The target was a phage tail assembly protein from Paenibacillaceae.

Target sequence: MEMQSNEMASNQEKAEKQVAEDTVYRLSTPIQFDGETITELDLRFDDLTGKDLILCAKQARRIDPQEIHPGRALSLSYQIAVAAKAAGVTPELFDKLKADDFTIVTQMAENFLLRRG

Starting minibinder sequence: QSLLERLHERYDRQFEPLLDELRREAASGGEGAERAAKALKILQARQQRTREFYRELIRRERAAQQ

This is the structural model for those sequences.
Amino acid sequence: MEMQSNEMASNQEKAEKQVAEDTVYRLSTPIQFDGETITELDLRFDDLTGKDLILCAKQARRIDPQEIHPGRALSLSYQIAVAAKAAGVTPELFDKLKADDFTIVTQMAENFLLRRG
Amino acid sequence: QSLLERLHERYDRQFEPLLDELRREAASGGEGAERAAKALKILQARQQRTREFYRELIRRERAAQQ
């Protein structure tokens, strides 16, 4: 009984870890943020709701109130807010990303927002 | 210079620090140069798409005023 329960729990952990790794972006350059070393971001874009995206619009105005963009999906500050929300981090973490990591992660947010299939 | 042209120029300028950093890293010959070159291509493509979008908006506005 207990051995079968432990085996089922172990299989669930493997499946959950496998799903998490499918959404994980590993930084090319680890960063320091809030006293911790950040080596990766778990970018769970598919878990975001419409309410999340509406709140990200408010965050984008806080990130760069002066930004001018041709559409929200192409807004750099909105892409930052969406990627941060997907990763469960604050947008301020993006100030610490090296330019290559920053560019790639905000491109992932843009692709999600444009729904390129 | 029109309002749309000024807005386009402000939008485009926000990419300049990122472009500069990626260009320096790509030219460095260091271990990160290849990653920076790939990211530079991505950012340049984003910038070109946005420029084309703004040009189309400006063209449509001018045509509508005639």
């Amino acid at each position: 009984m207990e051995m079968q329960s432990n085996e089922m729990a172990s299989n669930q952990e493997k499946a959950e870890k496998q799903v998490a790794e499918d959404t994980v972006y590993r930084l090319s350059t680890p960063i320091q943020f809030d006293g911790e070393t950040i080596t990766e971001l778990d970018l769970r874009f598919d878990d975001l709701t419409g309410k999340d995206l509406i709140l990200c619009a408010k965050q984008a105005r806080r990130i760069d109130p002066q930004e001018i963009h041709p559409g929200r999906a192409l807004s750099l500050s909105y892409q930052i807010a969406v990627a941060a929300k997907a990763a469960g981090v604050t947008p301020e973490l993006f100030d610490k990303l090296k330019a290559d990591d920053f560019t790639i992660v905000t491109q992932m947010a843009e692709n999600f927002l444009l729904r390129r299939g | 210079q029109s309002l749309l042209e000024r807005l386009h120029e402000r939008y485009d300028r926000q990419f300049e620090p990122l472009l500069d950093e990626l260009r320096r890293e790509a030219a460095s010959g260091g271990e990160g140069a290849e990653r920076a070159a790939k990211a530079l291509k991505i950012l340049q493509a984003r910038q070109q798409r946005t420029r084309e979008f703004y040009r189309e908006l400006i063209r449509r506005e001018r045509a509508a005023q005639q």

All structures and binding effects described here were predicted by computation, not measured.

## Mutant 1: L22E

The starting design was the first incumbent, and its L22, in the first helix, lay against target A99 and D100. With L22E, predicted affinity decreased. The mutant could not be placed reliably on the target, perhaps because a negative charge had replaced a nonpolar group beside an aspartate.

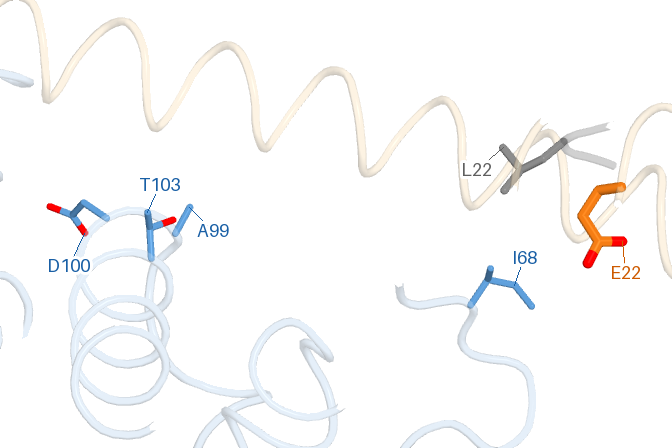
L22E is shown near target A99 and D100, with the old side chain gray, the new one orange and target residues blue. Here and below, any dashes link polar atoms that lie close in one sampled model; the text counts only contacts that most of the models share.

## Mutant 2: R49P

R49P replaced an arginine in the binder's second helix that formed a salt bridge with target E110. The mutant scored below the incumbent, and its bound position was uncertain. Proline cannot pair with a glutamate and lacks the backbone NH that a helix needs, so either loss could have mattered.

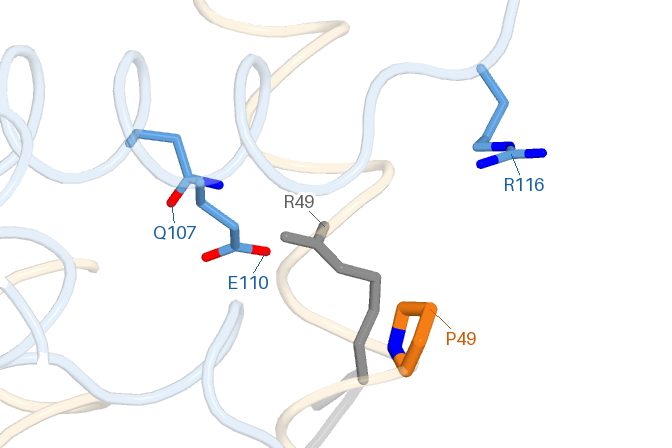
R49P is shown with target Q107, E110 and R116.

## Mutant 3: F53A

F53A shortened a second-helix residue that rested on target P70. Predicted affinity increased, and this mutant became the incumbent. Alanine still reached P70, while binder L43, R46 and L57 gained packing contacts with target T103, T106 and P70, respectively. Removing the ring may have let the helix settle closer.

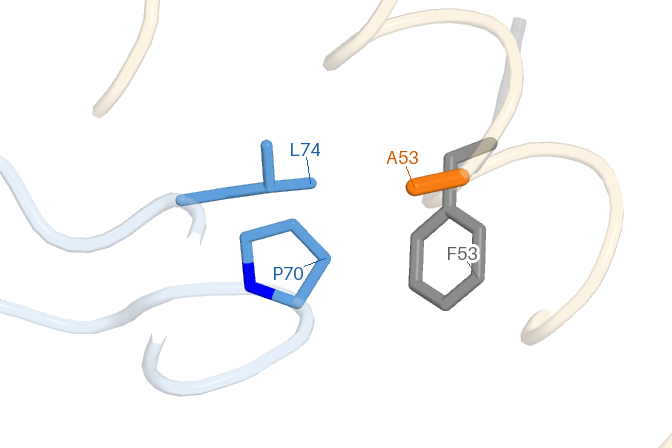
F53A is shown with target P70 and L74.

## Mutant 4: K41P

Binder K41, in the second helix, had no lasting contact with the target. K41P was a much poorer predicted binder than the incumbent, with no dependable binding arrangement. Proline probably distorted the helix that presented the neighboring interface residues.

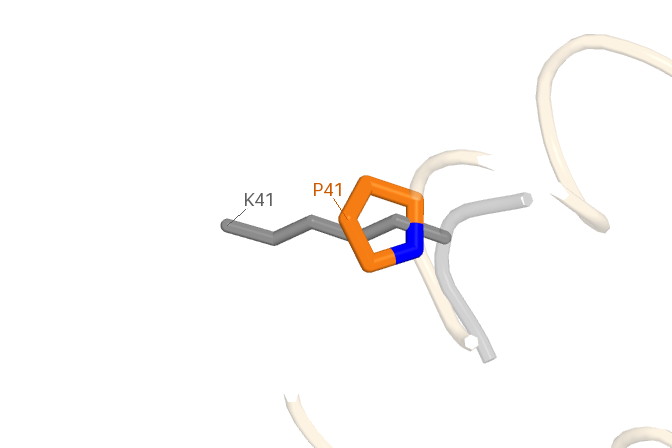
K41P is overlaid on the earlier design's pose, with no target residue near enough to draw.

## Mutant 5: I42S

I42S altered a second-helix side chain that lay against target T103 and Q107. Predicted affinity fell. Serine only grazed Q107, and contacts around target Q66 to H69 rearranged. The small polar group probably covered too little of the surface that isoleucine had occupied.

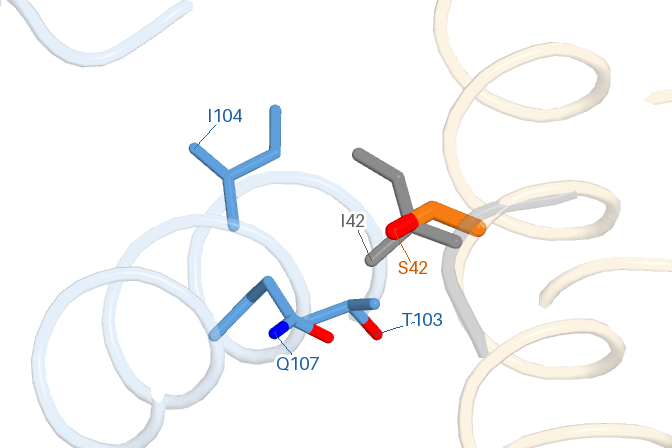
I42S is shown with target T103, I104 and Q107.

## Mutant 6: Y54S

Binder Y54, in the second helix, hydrogen-bonded to the backbone of target I68 and contacted H69 and P70. Y54S scored far above the incumbent and replaced it, carrying F53A forward.

Serine merely brushed P70. In the first helix, however, L7 gained contact with target H69, and R10 gained a salt bridge to D64 and contact with I68. Binder Y11 lost its contacts with target E67 and L74, and L57 left P70. The tyrosine may have held this target loop in a less favorable fit, despite its hydrogen bond.

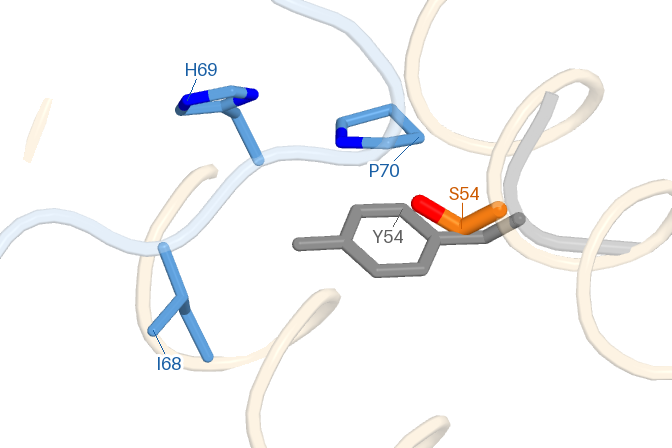
Y54S is shown with target I68, H69 and P70.

## Mutant 7: L18A

L18A trimmed a first-helix leucine that sat against target A99 and F102. Predicted affinity decreased sharply, and no trustworthy complex emerged. A methyl group was probably too small to cover this hydrophobic patch.

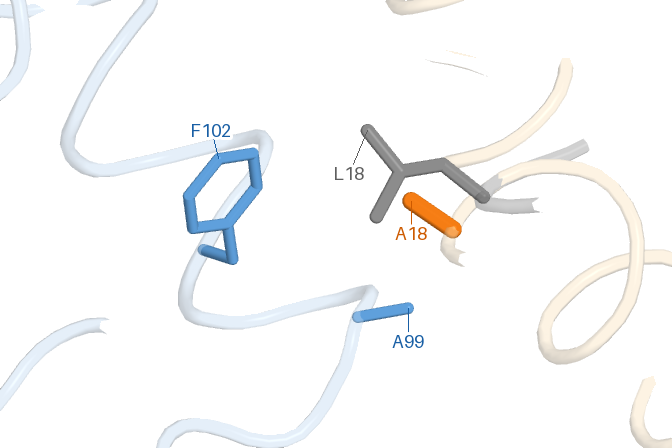
L18A is shown with target A99 and F102.

## Mutant 8: G32D

G32, in the loop between the binder's helices, made no consistent target contact. The G32D mutant scored below the incumbent. Aspartate made only glancing contact with target S28 and T29, which did not explain the result. The turn may have needed the backbone freedom of glycine.

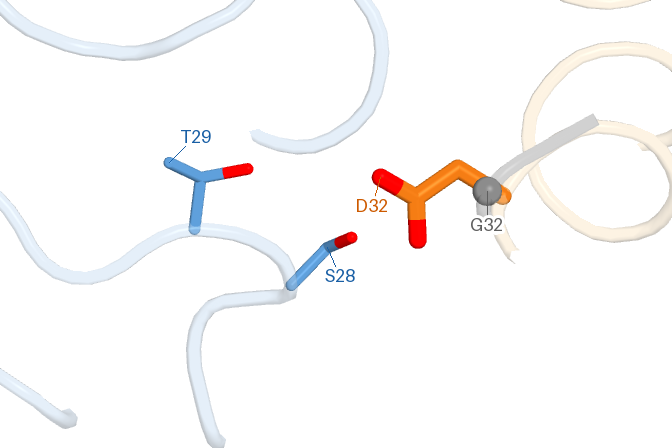
G32D is shown with target S28 and T29.

## Mutant 9: L7Y

L7Y enlarged a first-helix residue that contacted target I68 and H69. The result was a poorer predicted binder. Tyrosine kept I68 but not H69. Although binder F15 gained contact with target L76, R10 lost I68 and R46 lost its packing against Q107. The ring apparently fitted the loop less well than leucine.

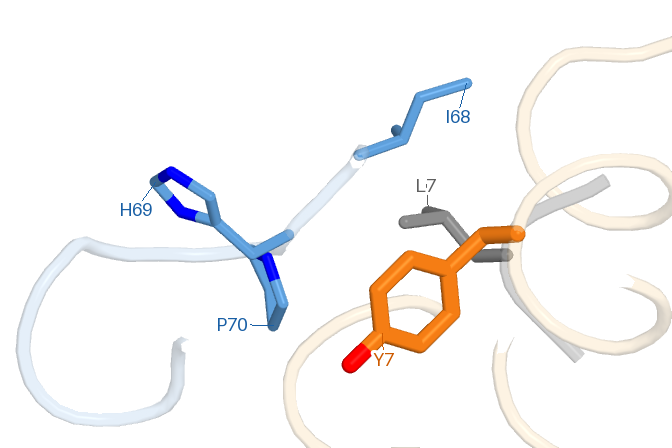
L7Y is shown with target I68, H69 and P70.

## Mutant 10: I42L

I42L exchanged the isoleucine against target T103 and Q107 for its isomer. Predicted affinity decreased. Leucine touched T103, I104 and Q107 only lightly, though binder Y11 regained its hydrogen bond to the backbone of target L74. Together with I42S, this suggested that the site depended on shape as well as hydrophobicity.

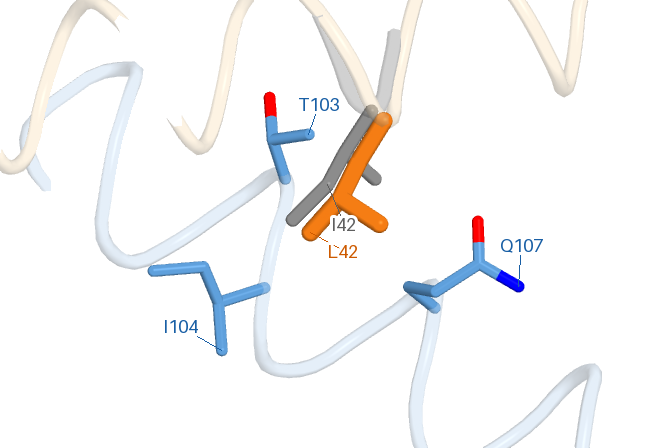
I42L is shown with target T103, I104 and Q107.

## Mutant 11: R10Y

Binder R10, in the first helix, formed a salt bridge with target D64 and leaned on I68. R10Y brought a large increase in predicted affinity, and the new incumbent carried F53A+Y54S+R10Y.

Tyrosine hydrogen-bonded to D64 and lay against D64, E67 and I68. Binder Y11 recovered its bond to the target L74 backbone and L57 returned to P70, while Q14 lost a hydrogen bond to E67. The ring probably offered the loop a broader, more rigid surface while keeping a polar partner for D64.

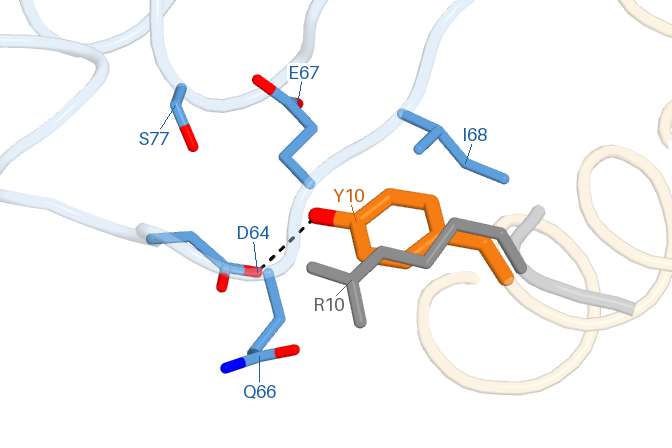
R10Y is shown with target D64, Q66, E67, I68 and S77.

## Mutant 12: L7T

L7T replaced the binder leucine that still spanned target I68 and H69. This mutant scored far below the incumbent. Threonine retained only I68, although binder Y11 gained a hydrogen bond to target E67. Both changes at this position lost H69, suggesting that leucine's fit mattered. Threonine's low helix propensity may have added to the cost.

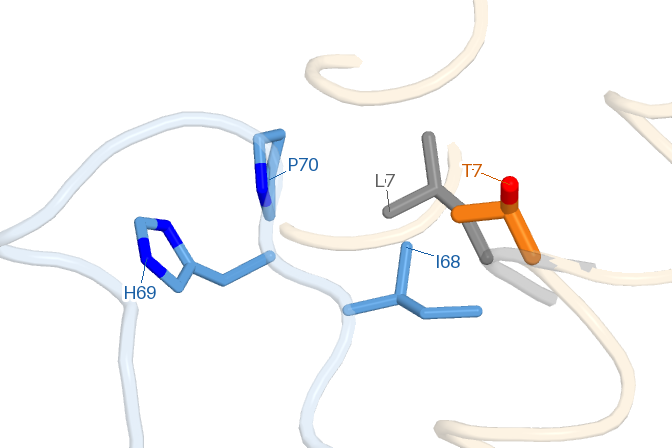
L7T is shown with target I68, H69 and P70.

## Mutant 13: R35V

R35, early in the binder's second helix, contacted target Y25 and S28, hydrogen-bonded to Y25 and the R26 backbone, and formed a salt bridge with D101. R35V lowered predicted affinity. Valine touched only D100, so the likely cost was the polar network, which a short hydrocarbon side chain could not sustain.

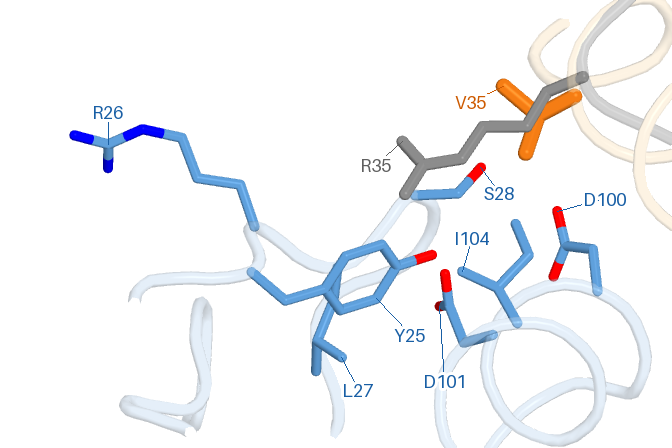
R35V is shown with target Y25, R26, S28, D100 and D101.

## Mutant 14: L57F

L57F changed a residue late in the binder's second helix that rested on target P70. Predicted affinity was essentially unchanged, and the incumbent was kept. Phenylalanine also reached P70, but binder T50 and A53 no longer did. The ring seemed to displace neighboring contacts without improving on them.

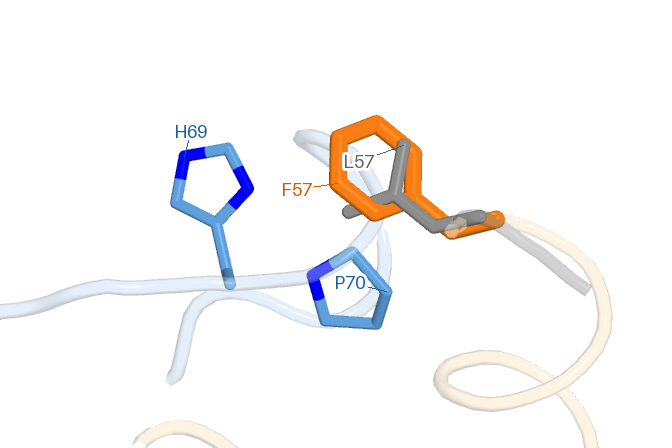
L57F is shown with target H69 and P70.

## Mutant 15: L18Y

L18Y substituted an aromatic residue for the binder leucine against target A99 and F102. The mutant was a poorer predicted binder. Tyrosine kept both contacts, but binder L57 lost target P70 while Y11 gained a hydrogen bond to E67. The extra bulk may have shifted the binder on the target.

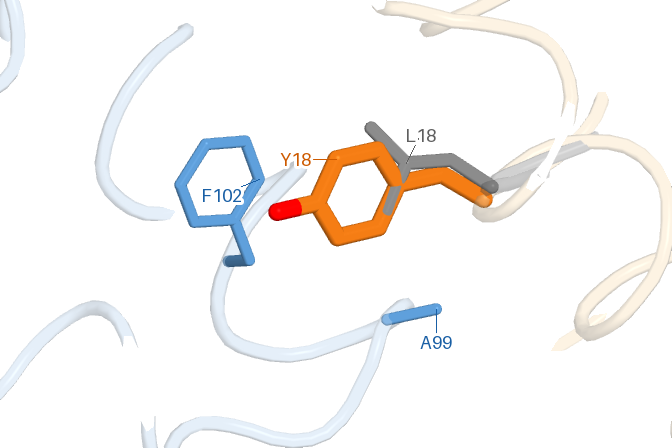
L18Y is shown with target A99 and F102.

## Mutant 16: L22Y

L22Y replaced the binder leucine beside target A99 and D100. Predicted affinity dropped steeply, and the binding geometry became uncertain. Tyrosine was probably too bulky here. With glutamate also disfavored, the site appeared to prefer a medium-sized nonpolar side chain.

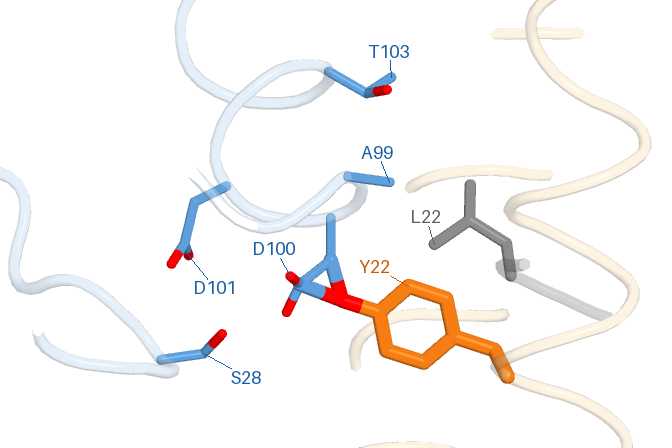
L22Y is shown with target S28, A99, D100, D101 and T103.

## Mutant 17: L18F

L18F placed a ring without a hydroxyl at the binder position facing target A99 and F102. It scored below the incumbent. Both contacts persisted, but binder Y10 lost its packing against target D64, and L57 lost P70. Since alanine and both aromatics fell short of leucine, size and shape probably governed this position.

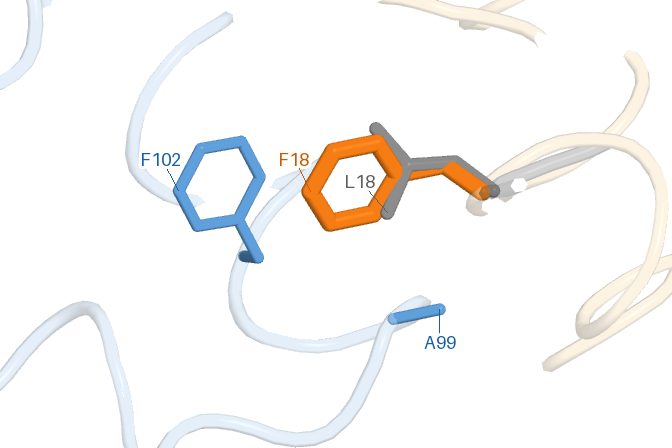
L18F is shown with target A99 and F102.

## Mutant 18: L43Y

Binder L43, in the second helix, sat against target T103. L43Y was a far poorer predicted binder and yielded no reliable complex. The ring may have been too large for the space between the two proteins.

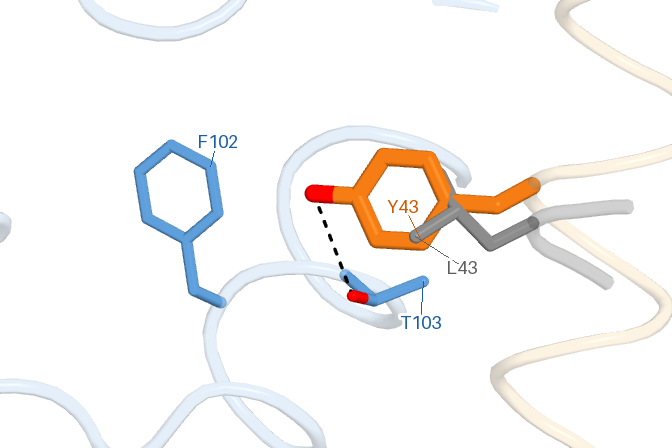
L43Y is shown with target F102 and T103.

## What the predictions favored

The best design was mutant 11, F53A+Y54S+R10Y. It scored far above the starting design and had a confidently predicted interface.

Final sequence: QSLLERLHEYYDRQFEPLLDELRREAASGGEGAERAAKALKILQARQQRTREASRELIRRERAAQQ

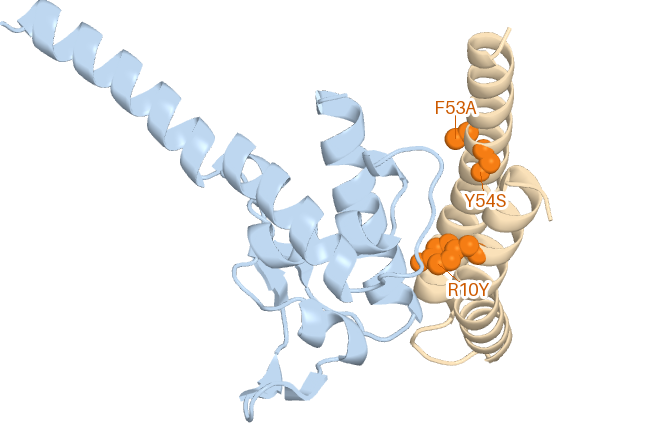
The final complex is shown with the target pale blue, the binder pale orange and the side chains that differ from the start as orange spheres.

Along the target loop from D64 to P70, the predictions favored leucine at binder position 7 and tyrosine at 10, which combined packing with a hydrogen bond. Small residues were preferred to the original aromatics at binder positions 53 and 54, near target P70, while 57 accepted leucine or phenylalanine.

Against the target helix from A99 to Q107, they favored aliphatic side chains of the right shape: leucine at binder positions 18, 22 and 43, and isoleucine at 42. Binder arginines supplied the charge pairs, R35 with target D101 and R46 and R49 with E110. R46 was never varied, nor were other contacting binder residues such as Y11 and A39, so their preferences remained untested.

The changes to avoid were proline within the second helix, aspartate in place of loop G32, a negative charge at 22, aromatics at 7, 18, 22 or 43, and short side chains at 7, 18, 35 or 42.